# Side-chain replacements in an antibody Fv against ACR

The starting design is an antibody Fv modelled against ACR from Euryarchaeota, with loops from both chains resting on a surface rich in phenylalanine.

Starting design: VH: QVQLVQSGAEVKKPGSSVKVSCKASGGTYIHYADSWVRQAPGQGLEYLGYIDNYFGITNYNEKFKGRVTITADKSTSTAYMELSSLRSEDTAVYYCARSLLIEDGKNGGLAVWGQGTMVTVSS VL: DVVMTQSPLSLPVTLGQPASISCRSSQSLSNSYGDAFLNWFQQRPGQSPRRLIYKASNRDSGVPDRFSGSGSGTDFTLKISRVEAEDVGVYYCMQMMYPPMTFGQGTKLEIK

Target, possibly one domain of the full protein: MSSHDLSKMFDKLTYQRNFFELSRGLMFRKDITGSNEAYIFVLNRERKAAITMLFVFFSIDVIWLDSKFEVIDSKENVKSFSFHTGHKGKAKYFIEMPLGAIKKHKIKIGDKIIFPV

In silico complex, binder last:
């Protein structure tokens, strides 16, 4: 059971909280691997959160967190123009990260994620 | 398998507006974008813009900004393109085309096209 | 805007012979994962465009295997190994990475 500080792992953290930010996601953005940045999506309540990659031209890793900042599910290699539903549990947050971040940082289910609120 | 069916041909006077519809049937997709592309007689393809179905976010080709409006009605599975202040060079076939999410990362960019709608602008 | 340049613009071909169409973009269309976001479309006379190739080299369902796409970065090619009468029409490349999406000028394939 490990703890991971996003500020130490990534050079930039971008928060997505309001409807427009959550709606756009990564559409037409630059590949976040090159800038080593992560996107933190903050939901208004714990719920299921599908991942859509419409008009996203790179692959990402994703983790879902509950309200206690614990990893409840993860998915590696979410591809361009793909879609993912069916993550475990109900998420308060999900983090979109550069491809390979889960393996590089050895992120596992049950781990704690630390990031500025 | 989704099909896109467009409204019928239109003849318009300069200075007026036209609104073309694009109705989808046969497919279920959580996130897609309906794009509009035109083709003047004997000419190539020209992109106008898109609307996504989930968020209603639009993006317009700057060439047409201020004259084109793209909307969607989720309840009827229909996208619309309205072009205002028509002039003779707007005479073209107008197509809708759908970009869609496909499992396993297959690219869905402009994967499905409507049959086209001829818009003729003449005085 | 990303400029897409096709050559040739007119391509007369003898039935059964190969055809090759070049498309060049003003910016790279490749990502670091081996994908290139360049599509090819065929428009038969009087018809809507039909996608043939997506991501530079992937043939759509129902497209004959005589059609193939290749290339990366800024240089792309559509090949038809043996041209058939039904292949007459205009072929367009299109980039989709950088709004607005842009098309090449088209290549008109004719049987001579």
């Amino acid at each position: 059971m490990s703890s991971h500080d996003l500020s130490k792992m990534f050079d930039k953290l971008t928060y997505q909280r309001n409807f427009f930010e959550l709606s756009r996601g990564l559409m037409f953005r630059k590949d976040i691997t090159g800038s080593n940045e992560a996107y933190i999506f903050v939901l208004n309540r714990e719920r299921k959160a599908a991942i859509t990659m419409l008009f996203v031209f790179f692959s990402i890793d994703v983790i879902w967190l509950d309200s206690k900042f614990e990893v409840i599910d993860s998915k590696e290699n979410v591809k361009s123009f793909s879609f993912h539903t069916g993550h475990k549990g109900k998420a308060k947050y999900f983090i979109e990260m550069p491809l390979g971040a889960i393996k590089k940082h050895k992120i596992k289910i049950g781990d704690k994620i630390i990031f500025p609120v | 398998q989704v099909q896109l069916v467009q409204s019928g041909a239109e003849v318009k006077k300069p200075g007026s507006s036209v609104k073309v519809s694009c109705k989808a049937s046969g497919g279920t997709y959580i996130h897609y974008a309906d794009s509009w592309v035109r083709q003047a007689p004997g000419q190539g393809l020209e992109y106008l813009g898109y609307i996504d179905n989930y968020f209603g976010i639009t993006n317009y080709n700057e060439k047409f900004k201020g004259r084109v409006t793209i909307t969607a009605d989720k309840s009827t599975s229909t996208a619309y393109m309205e072009l205002s202040s028509l002039r003779s060079e707007d005479t073209a076939v107008y197509y809708c085309a759908r970009s869609l999410l496909i499992e396993d990362g297959k690219n869905g960019g402009l994967a499905v096209w409507g049959q086209g709608t001829m818009v003729t602008v003449s005085s | 805007d990303v400029v897409m340049t096709q050559s040739p613009l007119s391509l007369p071909v003898t039935l059964g012979q190969p055809a090759s169409i070049s498309c060049r973009s003003s910016q790279s269309l490749s990502n670091s994962y081996g994908d290139a976001f360049l599509n090819w479309f065929q428009q038969r006379p009087g018809q809507s465009p039909r996608r043939l190739i997506y991501k530079a080299s992937n043939r759509d369902s129902g497209v004959p295997d005589r059609f193939s796409g290749s290339g990366s970065g800024t240089d792309f090619t559509l090949k038809i190994s043996r041209v058939e009468a039904e292949d007459v029409g205009v072929y367009y490349c299109m980039q989709m990475m950088y709004p607005p999406m842009t098309f090449g000028q088209g290549t008109k394939l004719e049987i001579k």

The prefixes H: and L: mark the binder's heavy and light chains, and unprefixed residues belong to the target. Numbering is sequential along each chain rather than by an antibody scheme.

Target F55 is surrounded by H:A33, H:Y50, H:S99, L:M96 and L:M101. H:H31 and H:L101 cover T52 and L54, while L:F37, L:M96 and L:M97 meet F57. CDR-H2 reaches the helix carrying F20 and S23, and CDR-L1 reaches D31.

All structures and changes in binding here come from computation, not measurement. Each step makes a replacement in the incumbent, the best design so far.

## 1. H:I30→N

H:I30→N is predicted to leave the binder about as potent as the starting design. In CDR-H1, isoleucine rests against F83, and asparagine does the same. That contact apparently does not need a hydrophobic side chain. The starting design remains the incumbent.

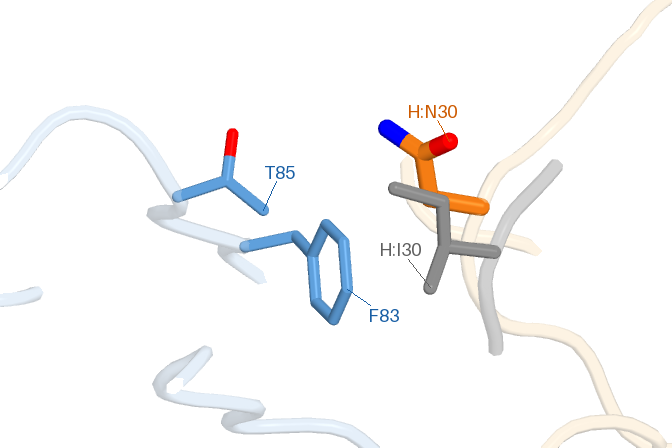
H:I30→N near F83 and T85, with the old side chain in gray, the new one in orange and target residues in blue. These views use one predicted model apiece and draw its polar contacts as dashes; the text follows the consensus of the predictions, so the two can differ.

## 2. H:L101→W

With H:L101→W in place, predicted binding falls. This CDR-H3 leucine sits among T52, L54, F81 and F83. The tryptophan variant cannot be placed reliably, so its contacts are unknown. One inference is that the site suits leucine's shape and has trouble accommodating a broad, rigid ring. Leucine stays.

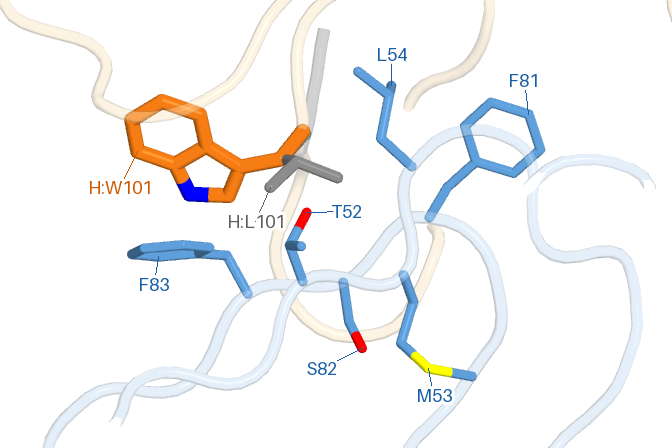
H:L101→W among T52, M53, L54, F81, S82 and F83.

## 3. H:G105→Y

Taken on its own, H:G105→Y appears binding-neutral in the prediction. Glycine in CDR-H3 only grazes S80 and S82, and tyrosine only grazes F81. The added ring seems to find little surface to bury, and the replacement is not kept.

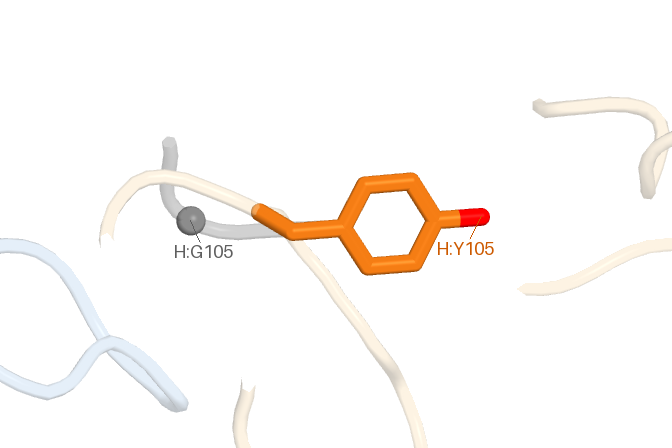
H:G105→Y, with the old binder laid onto the new pose and no target residue near enough to draw.

## 4. H:I102→R

H:I102→R may render the binder more potent than the incumbent, according to the prediction. Isoleucine at this CDR-H3 position hardly reaches F81. With arginine, the binder's backbone forms a hydrogen bond to the backbone of F81. Since that bond uses main-chain atoms, the benefit may come from how the loop settles rather than from the positive charge. The replacement is carried forward.

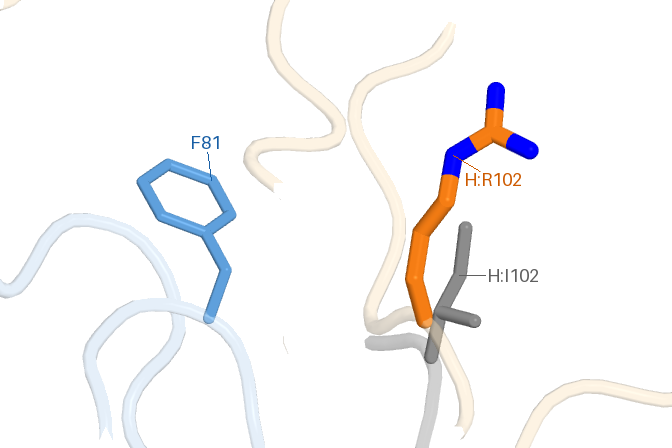
H:I102→R beside F81.

## 5. H:F55→E

With H:F55→E in place, computed binding stays about level. The CDR-H2 phenylalanine lies against S23, while glutamate lies against both S23 and F19 on the same helix. An aromatic ring seems dispensable here, but reaching F19 brings no evident net benefit. The incumbent is unchanged.

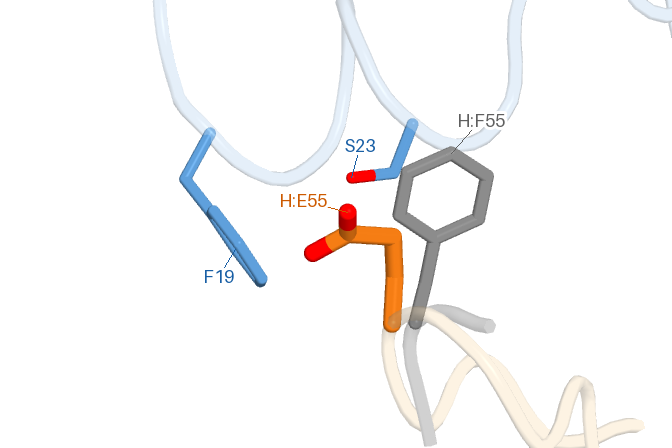
H:F55→E beside F19 and S23.

## 6. H:S99→I

By itself, H:S99→I appears to make little difference to predicted binding. Serine, at the base of CDR-H3, contacts target F55. Isoleucine keeps that contact and adds F81, but L:M96 loses its contact with F57. The gain and loss may cancel. Serine is retained.

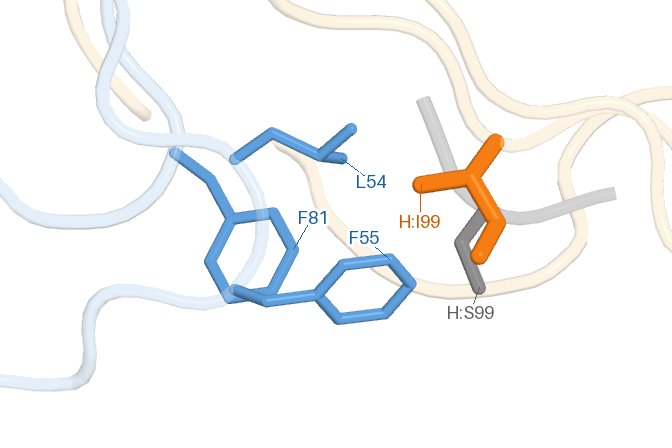
H:S99→I with target L54, F55 and F81.

## 7. H:F55→N

H:F55→N is expected to make the binder more potent than the incumbent. Where phenylalanine simply rests on S23, asparagine contacts F19 and S23 and also hydrogen-bonds to S23. Glutamate reaches the same residues in step 5 without that bond or any gain, so the pairing of a short, neutral amide with serine is the likelier explanation. This replacement joins H:I102→R in the incumbent.

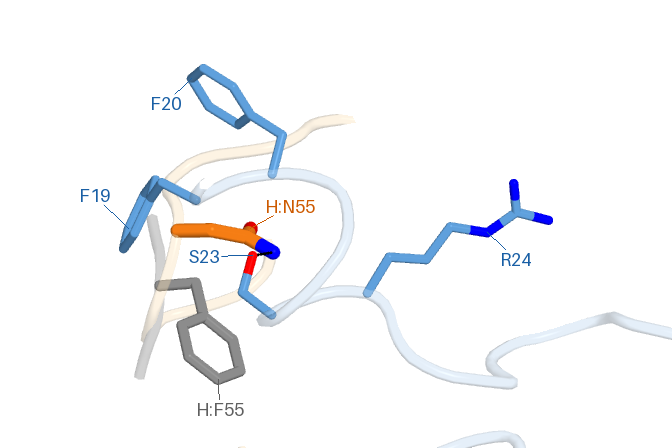
H:F55→N near F19, F20, S23 and R24.

## 8. L:F37→L

With L:F37→L in place, predicted binding falls sharply. The CDR-L1 phenylalanine lies against F57, S80 and F81. No trustworthy pose emerges for the leucine variant, so any explanation is tentative. Leucine is still hydrophobic, but it may lack the reach and flat face that suit these target rings. Phenylalanine stays.

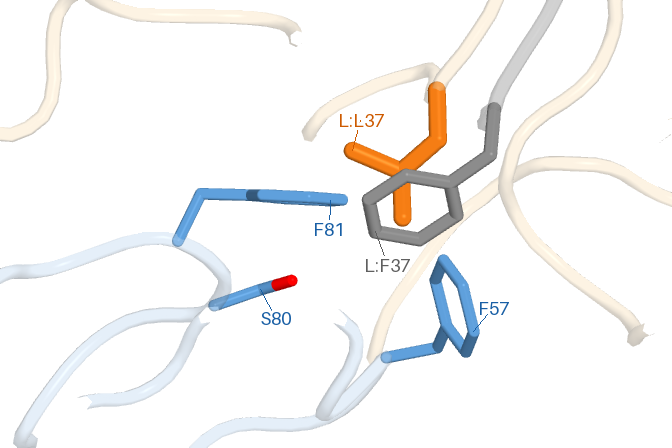
L:F37→L with F57, S80 and F81.

## 9. H:G108→P

Taken on its own, H:G108→P appears to strongly disfavor binding as modelled. Glycine in CDR-H3 scarcely meets F81, whereas proline packs against it. Elsewhere, H:H31 gains F83, and H:A33 and H:D52 gain L54. However, H:A33 and H:S99 both lose target F55, and H:N55 loses F19.

Proline restricts the backbone far more than glycine does, and may thereby disturb the fit around target F55. The new contacts apparently do not compensate, and glycine is kept.

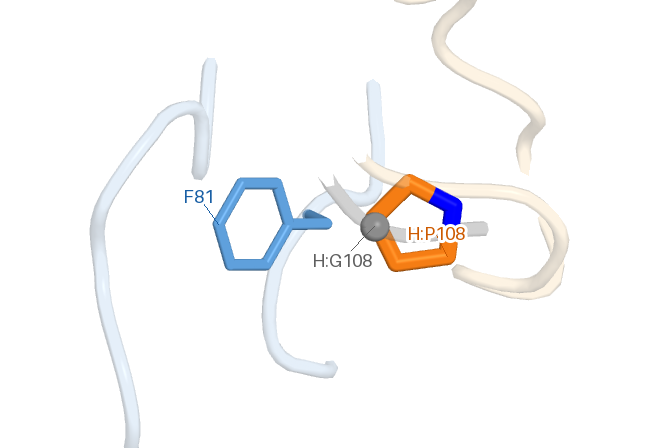
H:G108→P beside F81.

## 10. H:Y50→T

H:Y50→T is predicted to render the binder far less potent than the incumbent. This CDR-H2 tyrosine spans target F28 and F55, but the shorter threonine reaches only F55. H:H31 also loses L54, H:N55 loses F19, and H:S99 loses target F55.

In exchange, H:A33 and H:D52 meet L54, and H:N55 hydrogen-bonds to the S23 backbone. The large ring probably both covers hydrophobic surface and steadies its neighbors. The incumbent stands.

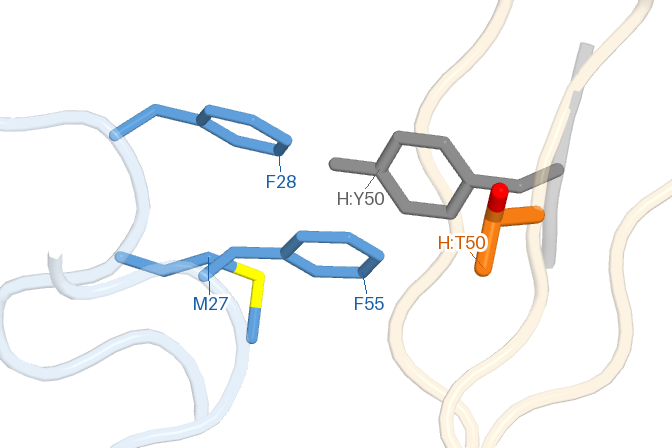
H:Y50→T with target M27, F28 and F55.

## 11. H:H31→Y

With H:H31→Y in place, modelled binding falls. Histidine in CDR-H1 hydrogen-bonds to T52 and lies against T52 and L54. Tyrosine still touches T52 but trades the bond and L54 for F83 and T85.

Around it, H:I30 loses F83 and H:S99 loses target F55, although CDR-H2 adds contacts with S23 and H:L101 adds S82. The compact histidine ring may be better placed to bond with T52, and it is retained.

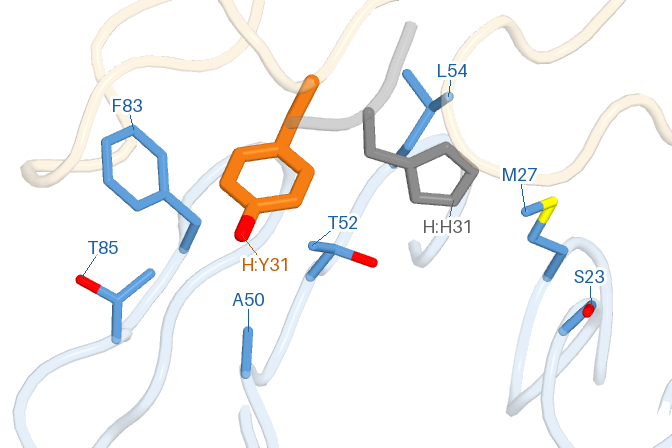
H:H31→Y with nearby target residues including T52, L54, F83 and T85.

## 12. H:L101→I

Alone, H:L101→I appears to weigh heavily against binding in the prediction. Isoleucine keeps leucine's contacts with L54, F81 and F83 but exchanges T52 for S82, while H:N55 loses F19. These modest shifts do not fully explain so large a drop. Isoleucine branches closer to the backbone, and together with step 2 this suggests that shape matters here beyond hydrophobicity. Leucine again stays.

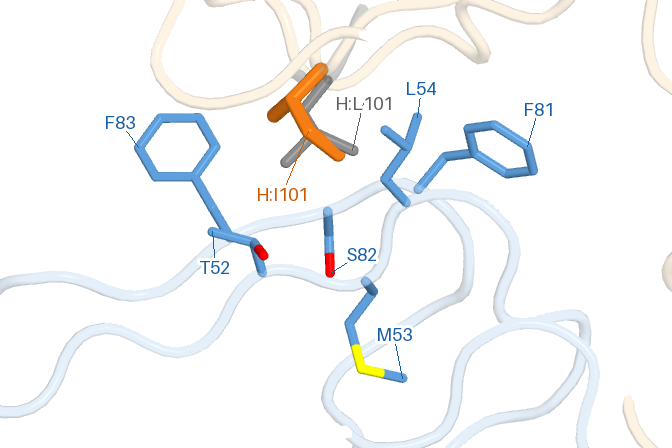
H:L101→I among T52, M53, L54, F81, S82 and F83.

## 13. L:M97→S

L:M97→S is expected to leave the binder much less potent than the incumbent. Methionine in CDR-L3 presses against F57, whereas serine only brushes F57 and F28. H:N55 also loses F19, and L:K55 loses a hydrogen bond to the S80 backbone. A short polar side chain probably leaves the F57 ring poorly covered. Methionine is kept.

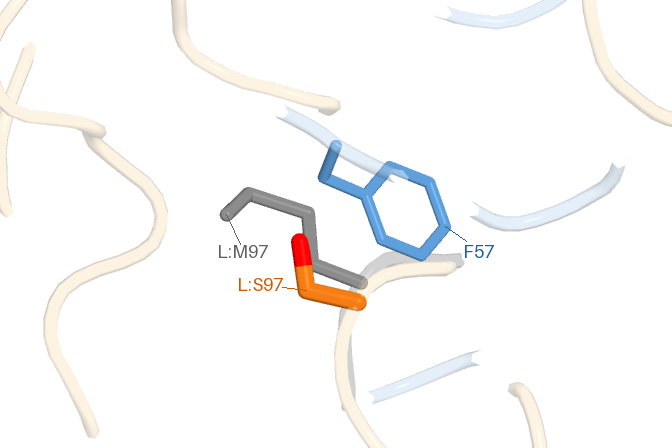
L:M97→S beside F57.

## 14. L:Y33→E

With L:Y33→E in place, predicted binding rises. The CDR-L1 tyrosine hydrogen-bonds to D31 and T33 and contacts D31, F58, S59 and L99. Glutamate keeps S59 and L99 and hydrogen-bonds to both the backbone and side chain of S59.

Elsewhere, the L:S32 backbone bonds to D31, H:L101 gains M53 and H:N107 gains F81. L:F37 and L:M96 lose F81, and L:K55 loses its bond to S80. A carboxylate is a good hydrogen-bond acceptor, and the new bonds plausibly outweigh both these losses and its closeness to the similarly charged D31. The replacement is carried forward.

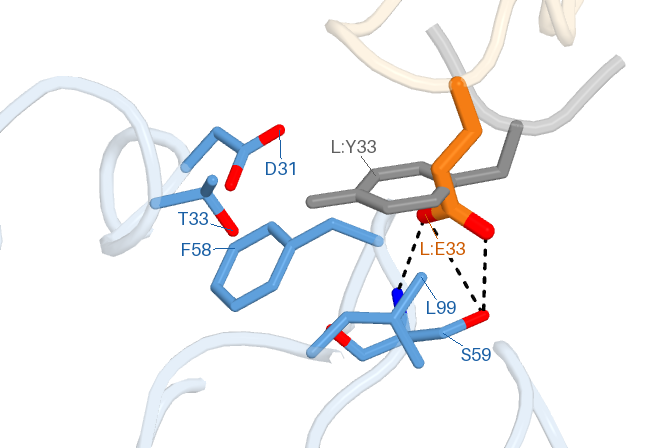
L:Y33→E with D31, T33, F58, S59 and L99.

## The resulting design

The best design of the series carries H:F55→N/H:I102→R/L:Y33→E. It is predicted to bind far better than the start, and its interface is modelled with confidence.

Final design: VH: QVQLVQSGAEVKKPGSSVKVSCKASGGTYIHYADSWVRQAPGQGLEYLGYIDNYNGITNYNEKFKGRVTITADKSTSTAYMELSSLRSEDTAVYYCARSLLREDGKNGGLAVWGQGTMVTVSS VL: DVVMTQSPLSLPVTLGQPASISCRSSQSLSNSEGDAFLNWFQQRPGQSPRRLIYKASNRDSGVPDRFSGSGSGTDFTLKISRVEAEDVGVYYCMQMMYPPMTFGQGTKLEIK

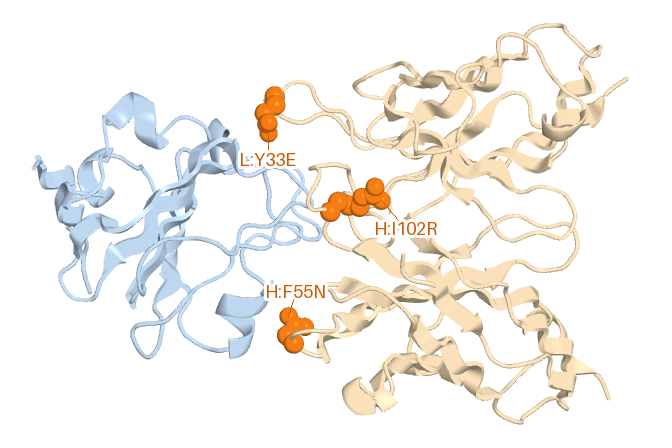
The whole final complex, with the target in pale blue, the binder in pale orange and side chains that differ from the start as orange spheres.

## What this target wants from a binder

The predictions favor close hydrophobic cover for the target's phenylalanines. That means aromatic rings at H:50, against F28 and F55, and at L:37, against F57, along with methionine at L:97. H:A33, H:S99, L:M96 and L:M101 complete the enclosure of target F55. Leucine is preferred at H:101, histidine at H:31 for its bond to T52, and glycine over proline at H:108.

Around this core, predicted gains accompany new hydrogen bonds: asparagine at H:55 with S23, glutamate at L:33 with S59, and the backbone of arginine at H:102 with F81. H:30, H:99 and H:105 tolerate the replacements tried, without benefit.

The predictions argue against shrinking the large side chains that cover F28 and F57, changing the shape of H:L101 or stiffening CDR-H3 at H:108. Extra contacts elsewhere appear to be a poor trade for a looser fit around target F55.